The starting design is a 93-residue minibinder that rests its first and third helices against a nuclear transport factor 2 family protein from Bacteroidota. All structures and binding changes described here are computed predictions, not experimental observations.

Target sequence: MKKLFTILFLSITTIALAQTDHEQIKTTINQVFDGMRKNDTTLIRQVLYPSCFLKSIIKDKNGEVKLQEDPISGWLKSVGTKREGVVLDERLTAYDIKIDGEMAIAWTPYEFYINDKFNHCGVDVFTLIKTDKGWKIAGIVDTRRKENCK

Starting binder sequence: QKNYSYRELENIAEEIAIHALQADDKDEPSEEERASDERAFASGNKILSQMDKDDLKYVLKSLREDYQPLMKNKKQRALFNRIEKAIEEKIAQ

Modelled complex:
């Protein structure tokens, strides 16, 4: 009497999908703007390197181009102030990321909306550093304009 | 008088307008709400009093172009109109 045992082995090869550095940098940057939309400074602080700077390229009333430093603590206080019926929404429209080991730079055009109404555009430039806790933003430089936005 | 950049003037206009944008037109304002509105007006008025006429004109332009169209109820428009008038009075002096 022959007993035939057919054991079907389904071998499922699970490929663990690790995020690339490029994808991790995009996620890091996007967490800033998610925090701004939500008035959640904890989200933003998680991705800032200590002594992160925020600076703006501005033009003064004489037409002279200057670099204005914006204190991070003031920016975070403003973000953390919940304003009922007001949503400040900075939308990134592209990412151009260059990576060299533990250093990255990102060129990110943006459009800024207040309660879903277009307000201005510009570019954010991020400097990032890869730490043992992931990619952190070490500096931000921005521009702002009302022309040539689309 | 301080020497404001256009970025700083735009940020001041935003801070001023955001208080008005938060106003709810449902009921008679409470004493706390009236006091809050007066503190916001006094704070904005103090900053505006430090500006020269060109700066005031720029803030007024920014308020009118960027924020006035966002006012959606009668109370928001009243709060906006109050600060708008204060700016106009300072320009006229």
């Amino acid at each position: 009497m022959k007993k035939l045992f057919t054991i079907l082995f389904l071998s499922i090869t699970t490929i663990a999908l690790a995020q690339t550095d490029h994808e991790q940098i995009k996620t890091t940057i996007n967490q800033v703007f998610d925090g701004m939309r939500k008035n959640d400074t904890t989200l933003i602080r998680q991705v800032l390197y200590p002594s992160c700077f925020l600076k703006s390229i501005i033009k003064d009333k004489n037409g002279e181009v200057k670099l204005q430093e914006d204190p991070i603590s003031g920016w975070l206080k403003s973000v953390g102030t919940k304003r009922e019926g007001v949503v400040l929404d900075e939308r990134l429209t592209a990412y151009d990321i260059k990576i060299d080991g533990e250093m990255a730079i990102a060129w990110t055009p943006y459009e800024f909306y207040i309660n879903d109404k277009f307000n201005h555009c510009g570019v954010d430039v991020f400097t990032l550093i890869k730490t043992d806790k992931g990619w952190k933003i070490a500096g931000i430089v921005d521009t702002r304009r009302k022309e040539n936005c689309k | 008088q301080k020497n404001y950049s256009y970025r700083e003037l735009e940020n001041i206009a935003e801070e001023i307008a955001i208080h008005a944008l938060q106003a709810d037109d449902k009921d008679e304002p409470s004493e706390e709400e009236r006091a809050s509105d007066e503190r916001a007006f006094a704070s904005g008025n103090k900053i505006l009093s430090q500006m020269d006429k060109d700066d005031l004109k720029y803030v007024l332009k920014s308020l009118r172009e960027d924020y006035q169209p966002l006012m959606k109820n009668k109370k928001q428009r009243a709060l906006f109109n109050r600060i708008e008038k204060a700016i106009e009075e300072k320009i006229a002096q």

On binder helix 1, Arg7, Glu10 and Glu15 form salt bridges with target Asp142, Arg144 and Arg83, respectively, while Ile18 lies against target Arg83 and Val86. On helix 3, Asp55 and Asp66 pair with target Lys61 and Lys146, and Tyr67 and Leu70 cover target Ile114. Each trial edits the running best, initially this design, and is compared with it.

What does p.Tyr4Phe do in the loop before helix 1? Predicted affinity is higher, and the edit is carried forward. Binder Tyr4 only grazes target Lys61, whereas Phe4 hydrogen-bonds to it through the backbone, and binder Asn11 gains a hydrogen bond to target Arg144. Neither new bond involves the ring, so removing the hydroxyl may help indirectly, by letting the binder settle differently.

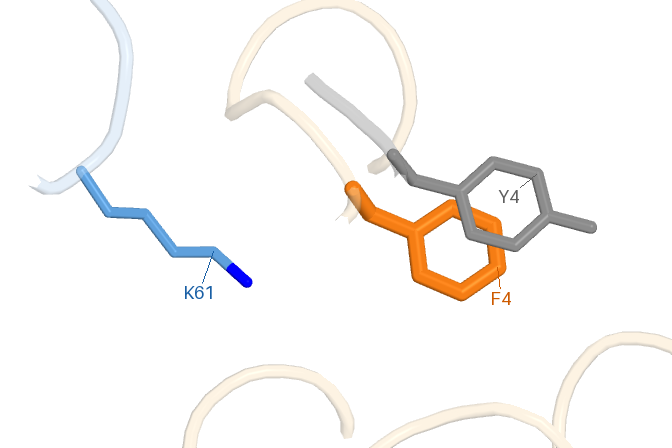
The p.Tyr4Phe edit beside target Lys61, with the old side chain gray, the new one orange and the target blue. The close-ups each come from a single predicted structure, whose polar contacts are dashed; the discussion ignores those that don't recur across predictions.

How does p.Gln22Lys/p.Asp66Gln fare, with an edit on each contacting helix? It ranks far worse, and no reliable bound arrangement emerges. In the running best, binder Gln22 leans on target Arg83 and binder Asp66 pairs with target Lys146. Putting a positive charge beside an arginine could hurt, as could neutralizing half of a salt bridge, but the trial cannot separate the two.

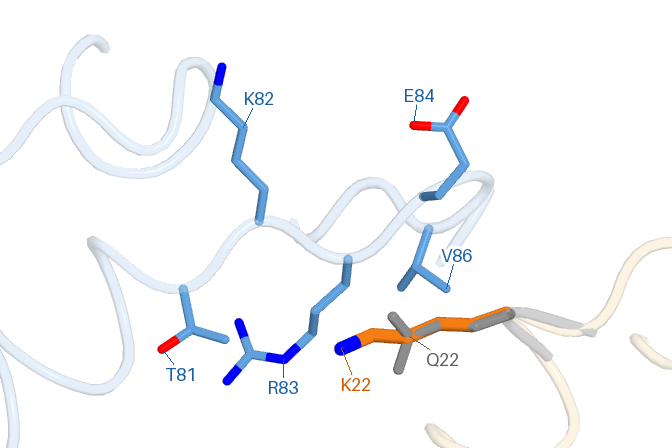
The p.Gln22Lys edit, laid onto the earlier design's pose, with target Thr81, Lys82, Arg83, Glu84 and Val86.

What follows from p.Ile18Val/p.Leu70Pro, also on helices 1 and 3? Computed binding goes down sharply, and the binder's placement becomes uncertain. Binder Ile18 ordinarily nestles against target Arg83, Val86 and Leu88, and binder Leu70 against target Ile114 and Lys117. Valine is one carbon smaller than isoleucine, and proline lacks the backbone hydrogen-bond donor that a helix uses. Either change might be responsible.

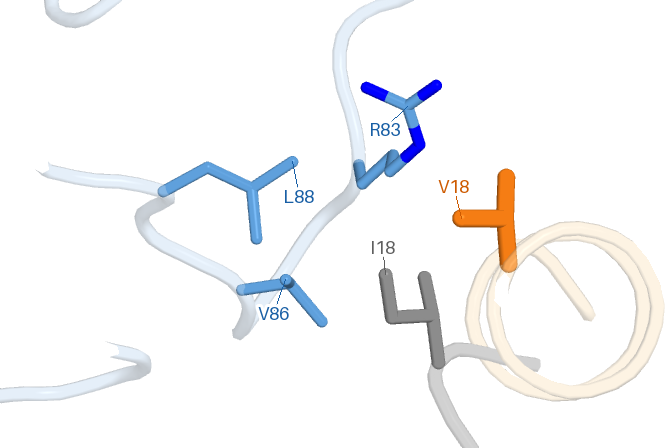
The p.Ile18Val edit with target Arg83, Val86 and Leu88.

Where does p.Leu70Phe rank as a single edit on helix 3? It ranks far worse, with no dependable pose to inspect. Phenylalanine is still hydrophobic, which suggests that leucine's fit against target Ile114 and Lys117 depends on shape too. A broad, rigid ring may not sit where a smaller branched chain does.

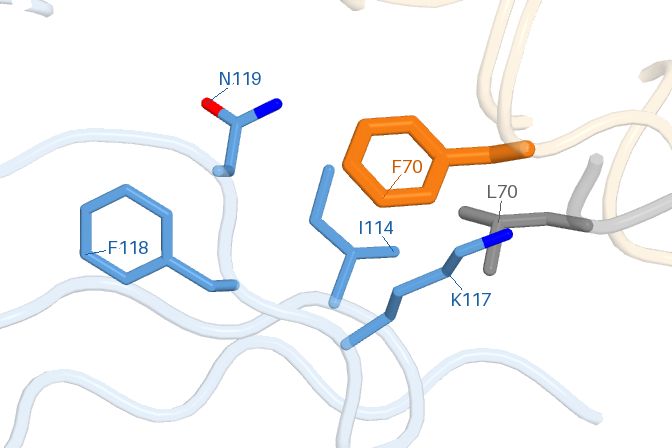
The p.Leu70Phe edit with target Ile114, Lys117, Phe118 and Asn119.

What is the effect of p.Glu10Val on helix 1? Predicted affinity is much lower. Binder Glu10 forms a salt bridge with target Arg144, which valine cannot do. The variant's own contacts are too uncertain to read, but losing that charge is a plausible cause, especially as it may offset repulsion between target Arg144 and nearby binder Arg7.

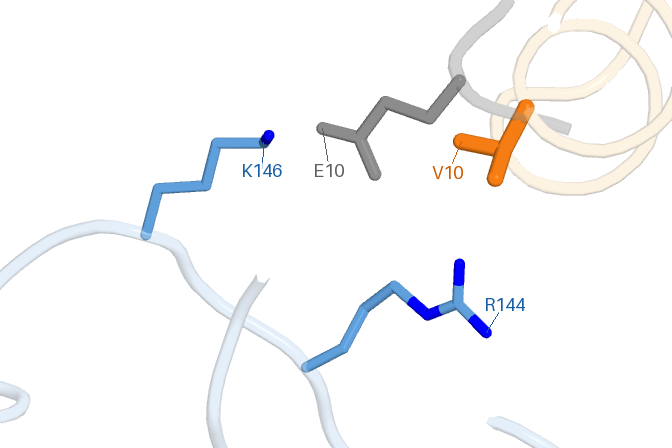
The p.Glu10Val edit with target Arg144 and Lys146.

How does the design respond to p.Asp55Ala/p.Pro69Leu, both on helix 3? The pair is predicted to be very harmful and leaves the complex poorly defined. Alanine removes the charge that binder Asp55 offers target Lys61. Leucine replaces a proline that touches target Lys117 and may shape the helix locally. The loss could come from either edit or both.

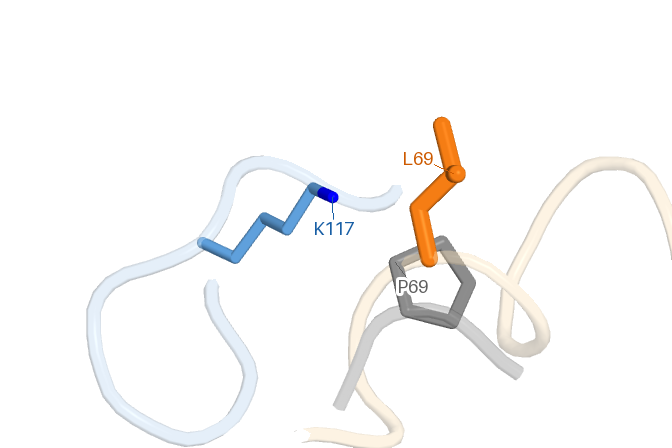
The p.Pro69Leu edit with target Lys117.

What happens with p.Gln22Ile/p.Leu70Gln, on helices 1 and 3? The variant is predicted to bind far worse and cannot be placed with confidence. Binder position 22 trades a polar amide for a hydrocarbon beside target Arg83, while position 70 makes the opposite trade beside target Ile114 and Lys117. Both may be mismatches in polarity, though neither is isolated here.

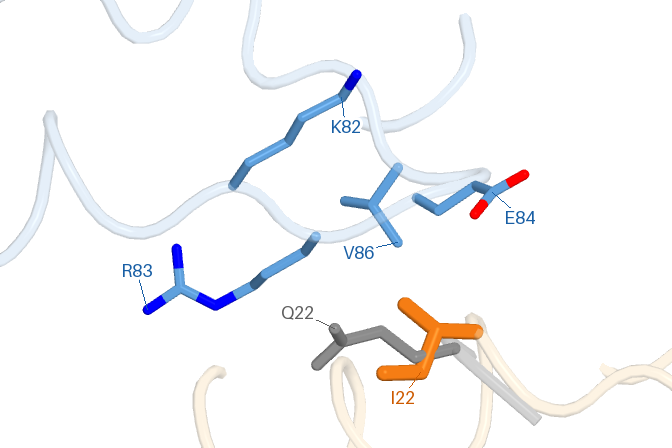
The p.Gln22Ile edit with target Lys82, Arg83, Glu84 and Val86.

What does p.Tyr6Glu do near the start of helix 1? It is predicted to be harmless, ranking about the same, and is not carried forward. Binder Tyr6 rests on target Lys61, whereas Glu6 only brushes target Lys59, and binder Phe4 loses its backbone hydrogen bond. In exchange, binder Asp52 gains a salt bridge to target Lys61 and binder Glu14 settles against target Ile114. The gains and losses appear to cancel.

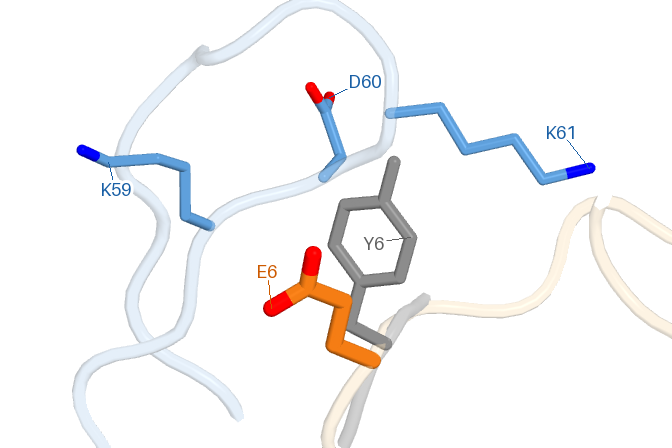
The p.Tyr6Glu edit with target Lys59, Asp60 and Lys61.

How do the adjacent helix 3 edits p.Asp66Lys/p.Tyr67Gln fare? Computed binding goes down steeply, and no trustworthy pose remains. Lysine puts a like charge where binder Asp66 pairs with target Lys146. Glutamine replaces binder Tyr67, which covers target Ile114 and hydrogen-bonds to target Asn119. Repulsion and lost packing are both reasonable explanations, in unknown proportion.

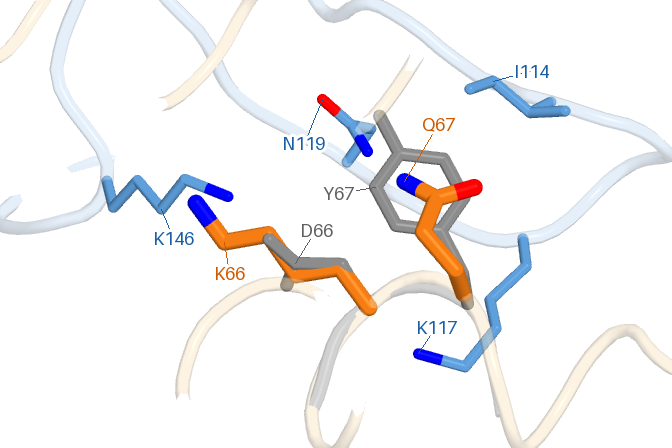
The p.Asp66Lys/p.Tyr67Gln edits, laid onto the earlier design's pose, with target Ile114, Lys117, Asn119 and Lys146.

What comes of p.Leu9His on helix 1? The design ranks far worse, and its position on the target is unresolved. Binder Leu9 makes only glancing contact with target Lys61, so the contacts do not explain the result. The leucine might instead support the binder's own fold.

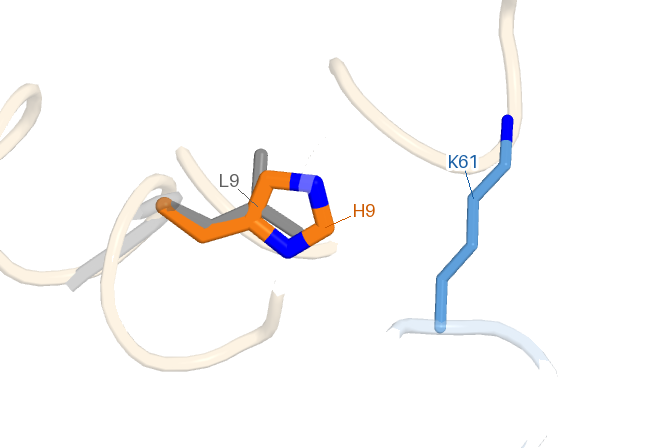
The p.Leu9His edit with target Lys61.

How does p.Tyr67Thr, on helix 3, compare with the running best? Its predicted affinity is lower. Binder Tyr67 reaches both target Ile114 and Asn119, while Thr67 keeps no consistent contact with the target. Threonine also has a hydroxyl but is probably too short to span the gap. A new contact between binder Tyr6 and target Asp60 apparently does not compensate.

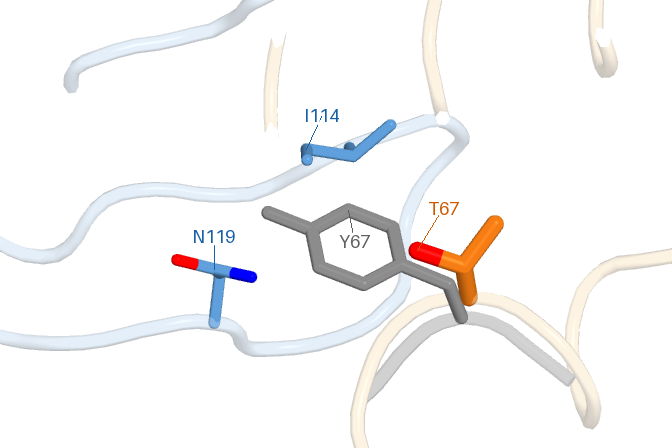
The p.Tyr67Thr edit with target Ile114 and Asn119.

What is the result of p.Tyr6Ala on helix 1? The variant is predicted to bind worse. Binder Ala6 gives up the tyrosine's packing against target Lys61 and merely skims target Lys59 and Asp60. As with glutamate here, the binder loses the Phe4 hydrogen bond and gains the Asp52 salt bridge, so that exchange cannot explain the difference. This time, however, binder Ile18 also loses touch with target Leu88, and binder Pro69 with target Lys117, suggesting a wider loosening.

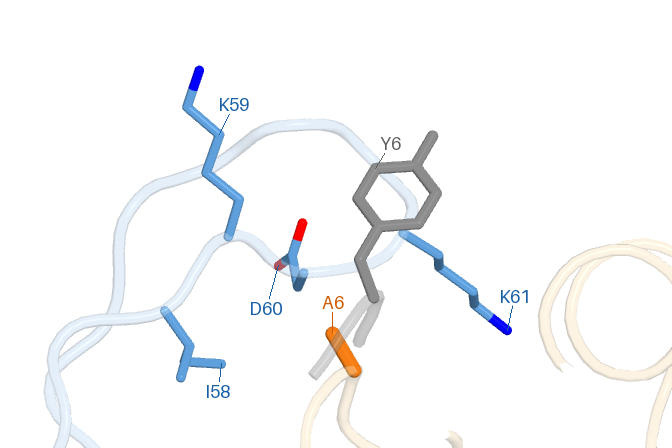
The p.Tyr6Ala edit with target Ile58, Lys59, Asp60 and Lys61.

What does the charge reversal p.Asp24Lys do in the loop after helix 1? Computed binding goes up, and the edit joins p.Tyr4Phe in the running best. Binder Asp24 has no lasting target contact, whereas Lys24 just reaches target Glu84. The touch is light, but charges act at a distance, so turning repulsion into attraction is a likely reason.

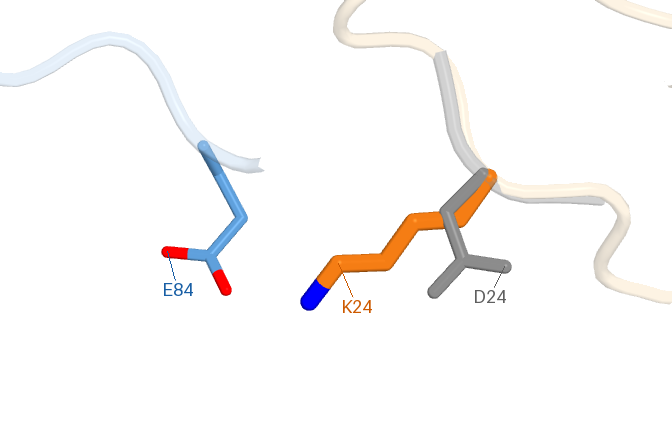
The p.Asp24Lys edit with target Glu84.

Where does p.Tyr6Glu/p.Glu14Met, both on helix 1, leave the design? It ranks better, and both edits are kept. Binder Glu14 scarcely meets target Phe112 and Ile114, while Met14 lays a flexible, nonpolar chain against both. Binder Glu6 again leaves target Lys61 for a faint contact with Lys59, and the Phe4 hydrogen bond goes. Binder Asp52 and Lys24 gain salt bridges to target Lys61 and Glu84, respectively. Since p.Tyr6Glu alone makes little difference in an earlier background, methionine is the likelier contributor, although it is not tested by itself.

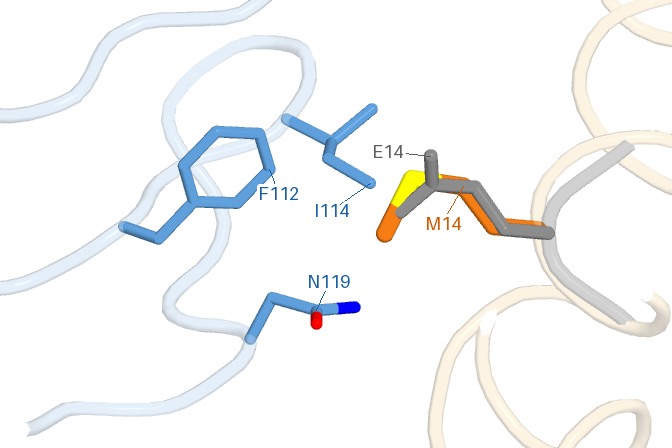
The p.Glu14Met edit with target Phe112, Ile114 and Asn119.

How does p.Gln22Tyr fare on helix 1? Predicted affinity is much lower, so the running best stands. Binder Gln22 lies against target Arg83 and hydrogen-bonds to the backbone of target Glu84. Tyr22 presses against both residues but lacks the hydrogen bond. Added bulk seems a poor substitute for a well-placed polar group, although that one bond may not account for so large a drop.

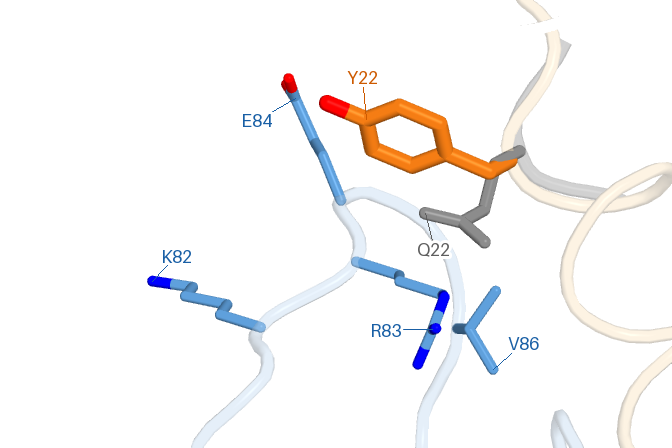
The p.Gln22Tyr edit with target Lys82, Arg83, Glu84 and Val86.

The best design overall carries p.Tyr4Phe/p.Tyr6Glu/p.Glu14Met/p.Asp24Lys. It ranks far better than the start, and its interface is predicted with confidence.

Final binder sequence: QKNFSERELENIAMEIAIHALQAKDKDEPSEEERASDERAFASGNKILSQMDKDDLKYVLKSLREDYQPLMKNKKQRALFNRIEKAIEEKIAQ

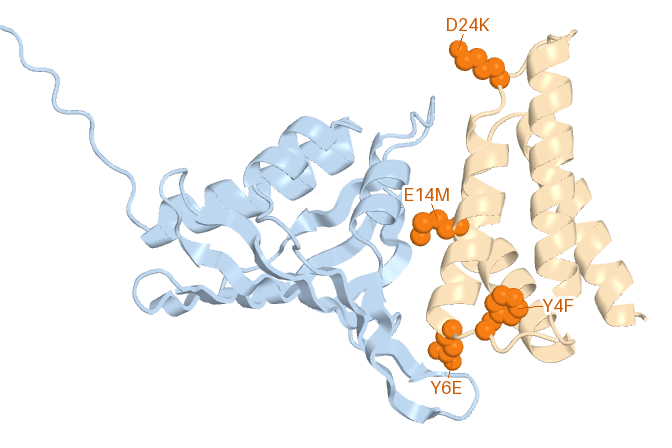
The whole final complex, with the target pale blue, the binder pale orange and the side chains that differ from the start as orange spheres.

The predictions favor a binder that covers the target's hydrophobic strand residues with well-fitted side chains: methionine at 14 against target Phe112 and Ile114, tyrosine at 67 reaching target Ile114 and Asn119, and leucine at 70 against target Ile114 and Lys117. Near target Arg83 and Glu84, they favor keeping binder Ile18 and the hydrogen-bonding Gln22, with a positive charge at 24. Phenylalanine is preferred over tyrosine at binder position 4.

Around this packing, the favored design matches charges. Binder Glu10 faces target Arg144, binder Asp52 and Asp55 face target Lys61, binder Asp66 faces target Lys146, and binder Arg7 faces target Asp142, though among these only Glu10 is edited alone. The single edits argue against valine at binder position 10, an aromatic ring at 22 or 70, threonine at 67, alanine at 6 and histidine at 9. The paired edits suggest, less firmly, that a binder should also avoid losing the acids at 55 and 66 or putting proline or glutamine at 70.